Interviewer: The target is acylphosphatase from Drosophilinae: MMQPAEQIFSCGFELFGRVQGVCLRKQTRDLATMNQVRGWVMNTDEGTVKGQLEGTLPKVNVLKFWLLNIGSPRSIIERAEFTPTKEITSHNFSRFSIRYHNVAATKKAI

The starting minibinder is: MSDAEFLKLAKEVISKLPDKVGGEGLSKEEKKVFVNAVKVLVRQGQQERGKKYLEKIVKEFSQ

The two are predicted to dock like this:
């Protein structure tokens, strides 16, 4: 009771501005990995960066603070949207990874 | 300021921020996560952004 099992939280995000082509995904992954935050980040077709943070509440909140206030050196984050941070019962991700939007058939093996 | 001097300063500044009481302040784990975030910025040659991040942390949590 005094020391309950570690609580896991999940929060989605989307970043708007100069956020693609500026190493933002790599820096988000590096920060998340160093702080044991799981999830993913990707570029969207709309020119935004989208992702999910999964971890303890302190770690999720520190990552949200970084995404709102810093980003990568060449990024300009004009607006950030977050889903409500919600407790979850178990991890959905094993690590923090960069994802690629794979809706186009441009890389078909033909 | 050298990266090592800045990191030492950042660790000291964050360590002295108010401890968590009743949902306010920072736990030891939260302070550690903030220091790691500053360290990532410094390792990537971004000490100036590290200073800005530290300033925002202090503004938010020194009350």
């Amino acid at each position: 009771m005094m020391q309950p099992a570690e609580q896991i939280f999940s929060c989605g995000f989307e970043l708007f501005g100069r956020v693609q082509g500026v190493c933002l995904r790599k820096q988000t992954r590096d920060l998340a990995t160093m702080n044991q935050v799981r999830g993913w980040v990707m570029n969207t077709d709309e020119g935004t960066v989208k992702g999910q943070l999964e971890g303890t509440l302190p770690k999720v909140n520190v990552l949200k603070f970084w995404l709102l206030n810093i980003g990568s050196p060449r990024s300009i984050i004009e607006r950030a949207e977050f889903t409500p941070t919600k407790e979850i019962t178990s991890h959905n991700f094993s690590r923090f990874s960069i994802r690629y939007h794979n809706v186009a058939a441009t890389k078909k093996a033909i | 300021m050298s990266d090592a001097e800045f990191l030492k300063l950042a660790k000291e500044v964050i360590s002295k921020l108010p401890d968590k009481v009743g949902g306010e302040g920072l736990s030891k784990e939260e302070k550690k996560v903030f220091v790691n975030a500053v360290k990532v910025l410094v390792r990537q040659g971004q000490q100036e952004r590290g200073k800005k991040y530290l300033e925002k942390i202090v503004k938010e949590f020194s009350q």

Designer: All structures and binding outcomes here are computed predictions, not measurements.

Interviewer: Binder Glu29, in helix 2, forms a salt bridge with target Lys59, while binder Tyr53, in helix 3, rests against target Phe65, Trp66 and Ile70. What happens to binding with p.Glu29Tyr and p.Tyr53Asp?

Designer: It is predicted to deteriorate, so the starting design remains the reference, our best so far. No reliable bound arrangement emerges. Losing the salt bridge or putting a charge against a hydrophobic patch could each be responsible.

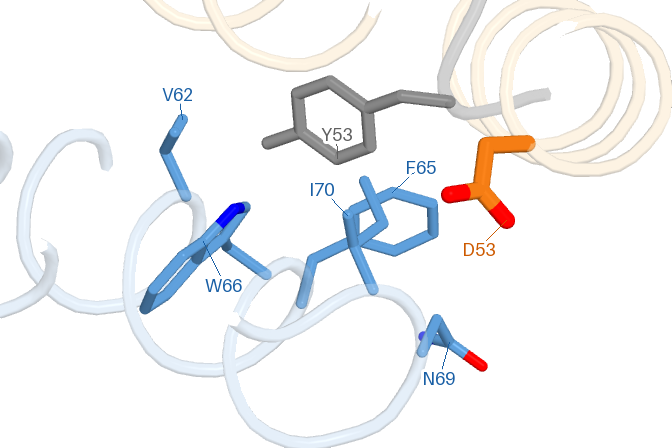
Binder p.Tyr53Asp, with the old side chain gray, the new one orange, and target residues including Phe65, Trp66 and Ile70 blue. Throughout, dashed lines are the polar contacts of just the one model drawn; a bond that most other predictions lack is treated as absent in the text.

Interviewer: Binder Arg49, in helix 3, hydrogen-bonds to the target backbone at Ile70, Ser72 and Pro73. Does p.Arg49Gln, together with p.Tyr53Phe, make a better binder?

Designer: Yes, a far better one in the predictions, and it becomes the reference. Gln49 lies against target Ile70 and Pro73 and hydrogen-bonds to the Gly71 backbone. Phe53 keeps tyrosine's partners, perhaps suiting them better without the hydroxyl. Elsewhere, binder Glu30 and Asn36 gain hydrogen bonds to target Asn61 and the Met34 backbone, respectively, while the salt bridge disappears.

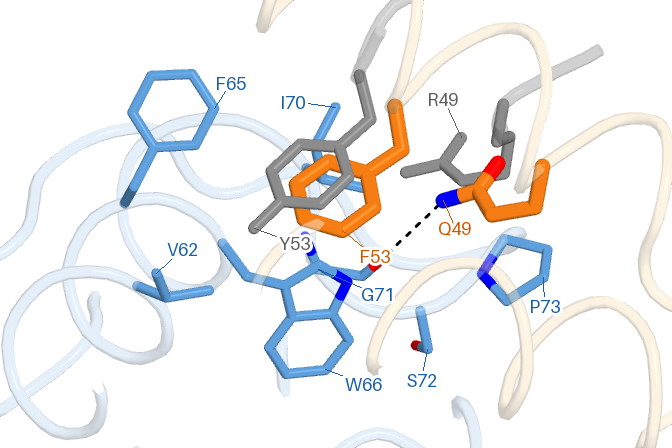
Binder p.Arg49Gln and p.Tyr53Phe with target Phe65, Trp66, Ile70, Gly71 and Pro73.

Interviewer: Binder loop residue Gln46 grazes target Gln27 and Pro73. True or false: p.Gln46Glu changes binding very little.

Designer: True, as modelled, and the reference stays. Glutamate settles against target Pro73, but its charge apparently adds nothing useful.

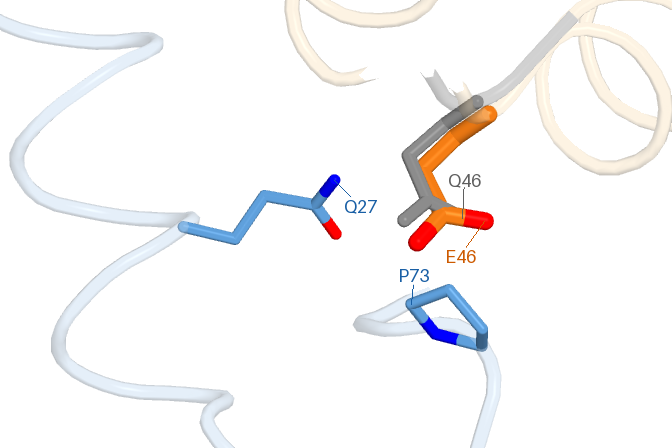
Binder p.Gln46Glu beside target Gln27 and Pro73.

Interviewer: What happens with p.Gln49Arg, which replaces the glutamine bonded to target Gly71 with the original arginine?

Designer: Predicted binding weakens, although arginine hydrogen-bonds to the target backbone at Ile70, Gly71 and Ser72. Binder Asn36 loses its bond to target Met34, and binder Lys56 leaves target Ile70. This variant isolates a benefit of Gln49, whose shorter, neutral side chain may let the whole interface sit better.

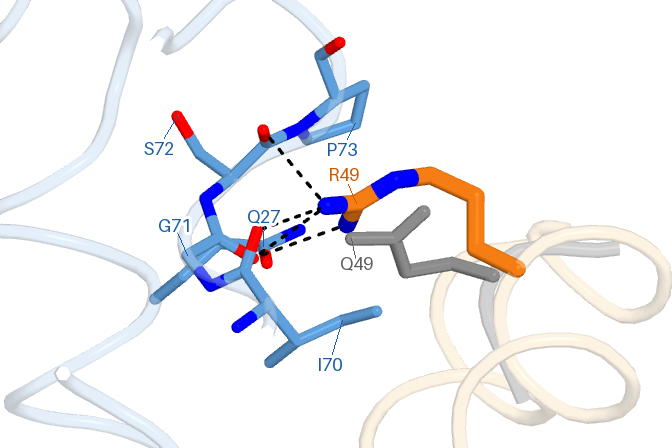
Binder p.Gln49Arg near target Ile70, Gly71, Ser72 and Pro73.

Interviewer: Binder loop residue Glu24 has no lasting target contact, while Phe53 covers the patch around target Trp66. Is a variant with p.Glu24Lys and p.Phe53Tyr better than the reference?

Designer: No, it is predicted to be far poorer. Lys24 finds no steady partner and Tyr53 covers the same patch, but the hydrogen bonds to target Asn61 and Met34 vanish. The hydroxyl may be costly to bury, though the charge reversal could also matter.

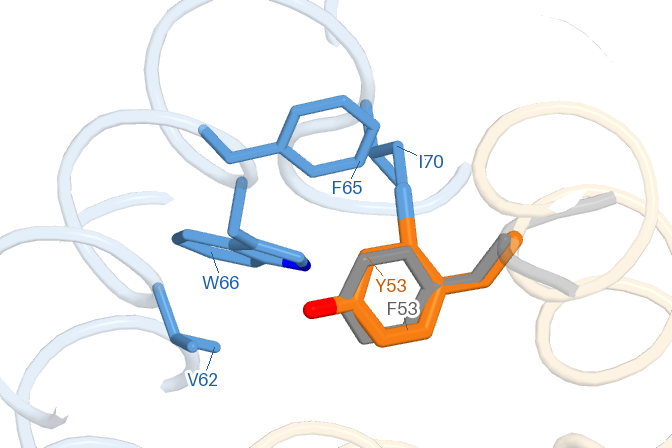
Binder p.Phe53Tyr with target Val62, Phe65, Trp66 and Ile70.

Interviewer: Binder Leu41, in helix 2, brushes target Gln27, and binder Lys56, in helix 3, lies along target Phe65, Asn69 and Ile70. True or false: p.Leu41Glu with p.Lys56His makes little difference.

Designer: False; computed binding deteriorates sharply, with no dependable placement on the target. Glutamate may be unwelcome in leucine's surroundings, or histidine may lack lysine's reach; their effects cannot be separated.

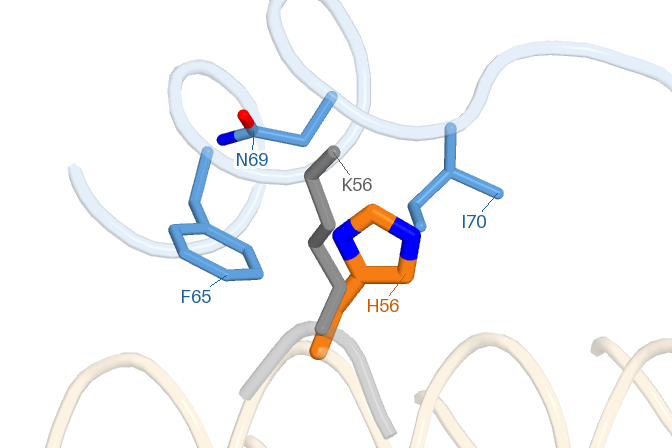
Binder p.Lys56His beside target Phe65, Asn69 and Ile70.

Interviewer: What happens when that lightly engaged leucine alone changes, through p.Leu41Trp?

Designer: Binding is expected to be much weaker. Tryptophan reaches target Gln27, Trp66, Ile70, Ser72 and Pro73, yet the bonds to target Asn61 and Met34 are lost. Its bulk may shift the binder, buying local contact at the expense of overall fit.

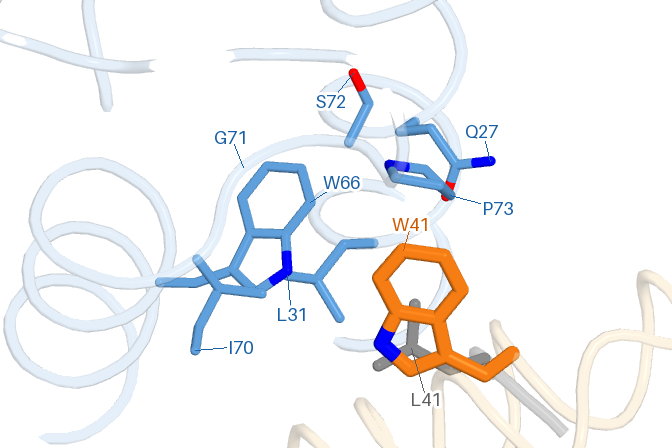
Binder p.Leu41Trp with target Gln27, Trp66, Ile70, Ser72 and Pro73.

Interviewer: Binder Glu29 and Glu30, in helix 2, both touch target Pro58, and Glu30 supplies the bond to target Asn61. Do p.Glu29Arg and p.Glu30Gln make a better binder?

Designer: No, a far poorer one by prediction, with no trustworthy complex to inspect. Removing two negative charges and adding a positive one near target Lys59 may be unfavorable.

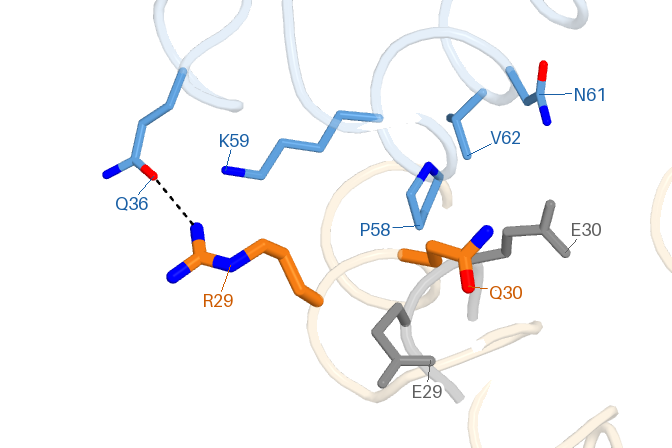
Binder p.Glu29Arg and p.Glu30Gln near target Pro58, Lys59 and Asn61.

Interviewer: Binder Gln44, in helix 2, hydrogen-bonds to target Gln27 and Asp30. True or false: p.Gln44Asn leaves binding about level.

Designer: False; modelled binding declines. Asparagine only skims target Lys26, Gln27 and Asp30. It offers the same amide on a chain one carbon shorter, probably too short to make those bonds.

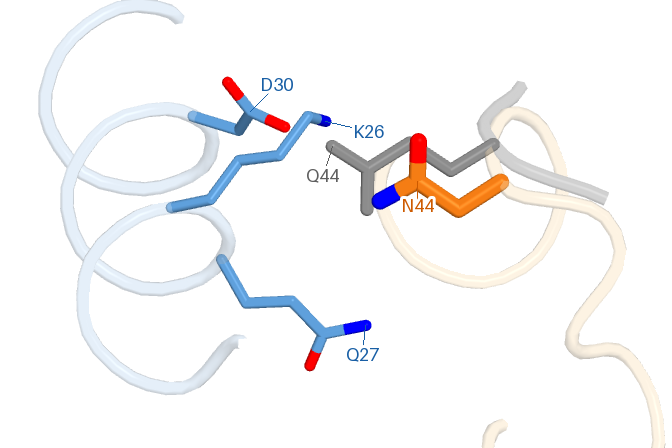
Binder p.Gln44Asn with target Lys26, Gln27 and Asp30.

Interviewer: What happens with p.Lys56Tyr, replacing the lysine that spans target Phe65, Asn69 and Ile70?

Designer: Predicted binding falls steeply. Tyrosine touches target Phe65 and hydrogen-bonds to Asn69 but gives up Ile70, and the bonds to target Asn61 and Met34 go too. A rigid ring may follow this surface less well than lysine's flexible chain.

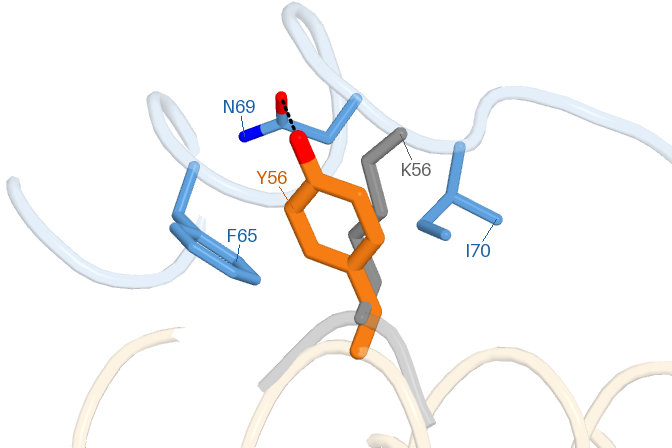
Binder p.Lys56Tyr beside target Phe65, Asn69 and Ile70.

Interviewer: Binder Phe34, in helix 2, sits against target Val62 and Phe65. Is the p.Phe34Tyr variant better than the reference?

Designer: No, it is computed to bind far more poorly. The ring keeps both partners, but binder Glu30 loses its bond to target Asn61. The added hydroxyl probably fits badly in this nonpolar spot.

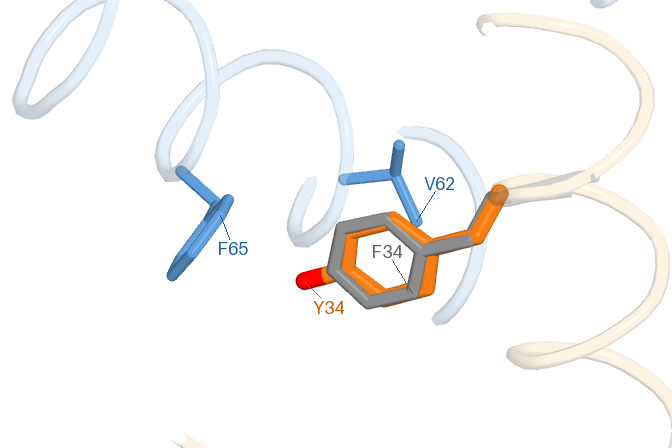
Binder p.Phe34Tyr with target Val62 and Phe65.

Interviewer: Binder Glu60, in helix 3, leans on target Phe65, while binder Gln46 just reaches target Gln27 and Pro73. True or false: p.Gln46Glu with p.Glu60Pro has little effect.

Designer: False; predicted binding is much worse. Glu46 again meets target Pro73, while Pro60 holds no stable contact. Since p.Gln46Glu alone is about neutral, the likely cause is proline, which tends to disrupt helices.

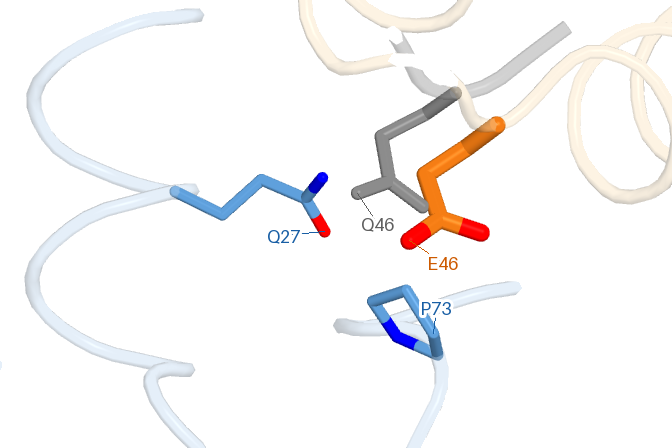
Binder p.Gln46Glu near target Gln27 and Pro73.

Interviewer: Binder Val33, in helix 2, nestles among target Asn35, Pro58, Lys59 and Val62, and binder Lys52, in helix 3, grazes target Ile70. What happens with p.Val33Lys and p.Lys52Ala?

Designer: Binding is expected to deteriorate greatly, and the binder's placement becomes uncertain. A long, charged chain in valine's niche beside target Lys59 is a plausible cause, though neither mutation is isolated.

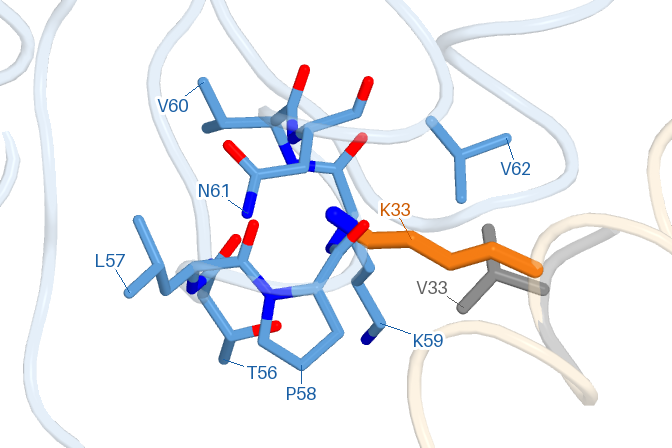
Binder p.Val33Lys, overlaid on the reference's pose, with target Pro58, Lys59 and Val62.

Interviewer: Does p.Glu60Ala, trimming the glutamate that leans on target Phe65, make a better binder?

Designer: Yes, the predictions favor it, and it joins Gln49 and Phe53 in the reference. Alanine still touches target Phe65. The contacts don't explain the gain, but an uncharged, helix-friendly residue may be a better neighbor for that ring.

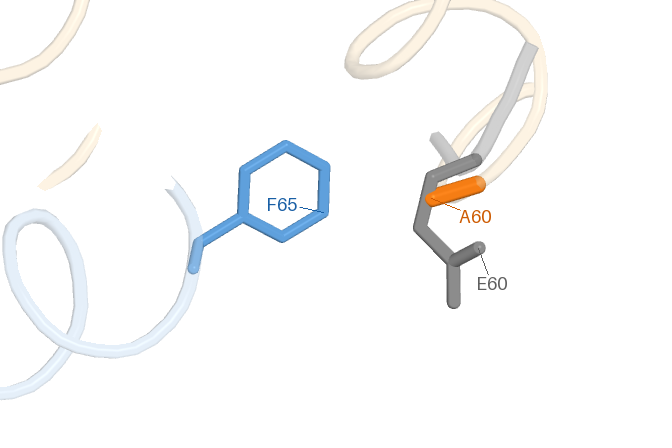
Binder p.Glu60Ala beside target Phe65.

Interviewer: Binder Phe61, next along helix 3, also contacts target Phe65. True or false: p.Phe61Asp hardly alters binding.

Designer: False; modelled binding drops sharply. Aspartate makes no sustained target contact. Losing the aromatic packing probably hurts, and the charge may also unsettle the binder's helix.

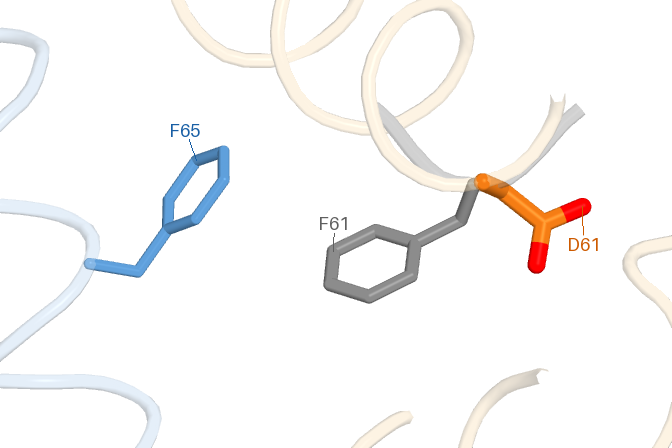
Binder p.Phe61Asp with target Phe65.

Interviewer: What happens when the binder's alanine against target Phe65 changes through p.Ala60Thr?

Designer: Predicted binding improves, making this variant the reference. Threonine keeps the same partner, and its slightly larger side chain may fit the ring more closely without restoring a charge.

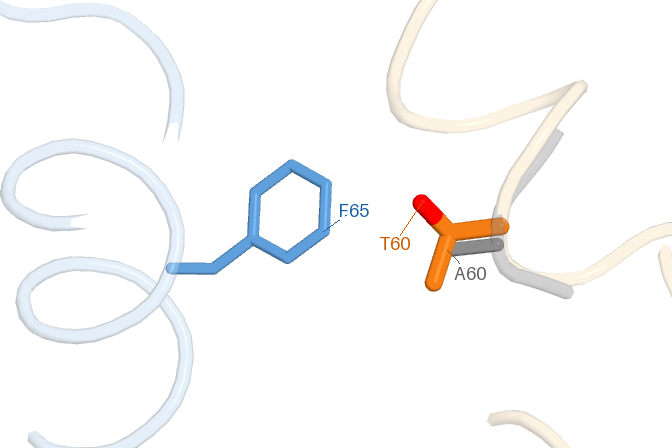
Binder p.Ala60Thr beside target Phe65.

Interviewer: Binder Gln49 touches target Ile70 and Pro73 and bonds to the Gly71 backbone. Is the p.Gln49Asp variant a better binder?

Designer: No, it is predicted to be far poorer. Aspartate merely brushes target Pro73, and binder Asn36 loses its bonds to target Met34 and Asn35. Aspartate is shorter and lacks glutamine's hydrogen-bond donor, which probably leaves it unable to hold this target loop.

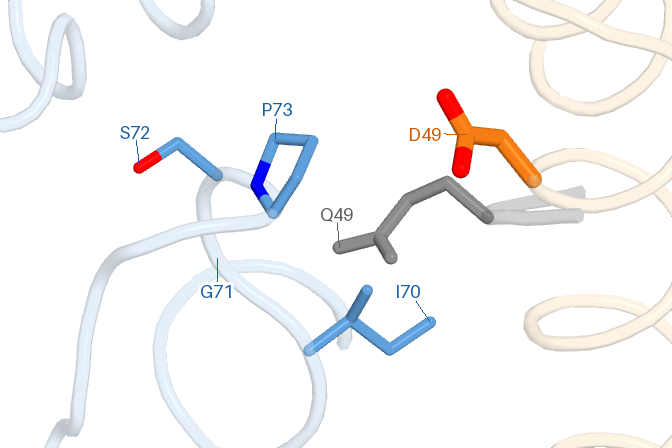
Binder p.Gln49Asp with target Ile70, Gly71, Ser72 and Pro73.

Interviewer: Which design comes out best overall?

Designer: The one carrying p.Arg49Gln, p.Tyr53Phe and p.Glu60Thr, predicted to bind far better than the start: MSDAEFLKLAKEVISKLPDKVGGEGLSKEEKKVFVNAVKVLVRQGQQEQGKKFLEKIVKTFSQ

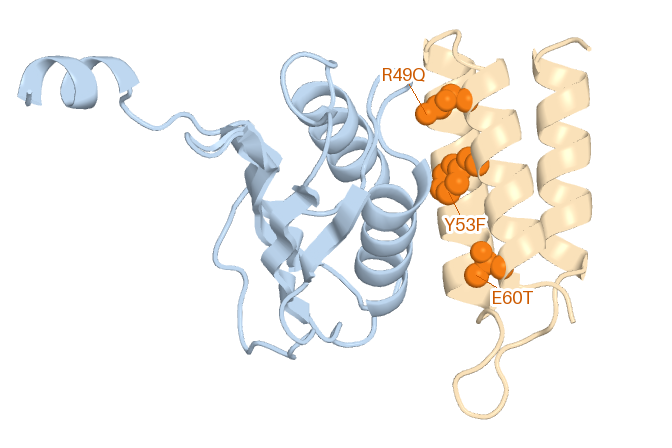
The final complex, with the target pale blue, the binder pale orange, and binder Gln49, Phe53 and Thr60 as orange spheres.

Interviewer: What does this target want from a binder?

Designer: The predictions favor hydrophobic cover for the target helix bearing Val62, Phe65, Trp66 and Ile70. Binder Val33, Phe34, Phe53, Ile57 and Phe61 supply it, helped by flexible Lys56 and a small, uncharged residue at 60, with threonine the best tried. Binder Val40 covers target Leu31 and Met34.

Around that patch, they favor polar side chains of suitable reach: binder Gln49 for the target's Gly71 backbone, and binder Gln44 for target Gln27 and Asp30. The hydrogen bonds from binder Glu30 and Asn36 also seem worth preserving, since many poorer variants lose them.

They disfavor hydroxyls on the rings at binder position 34 and probably 53, bulky aromatics at 41 and 56, acidic residues facing target Phe65, and probably proline in helix 3 or positive charge near target Lys59. Extra contacts at one position do not ensure stronger predicted binding when the rest of the interface loosens.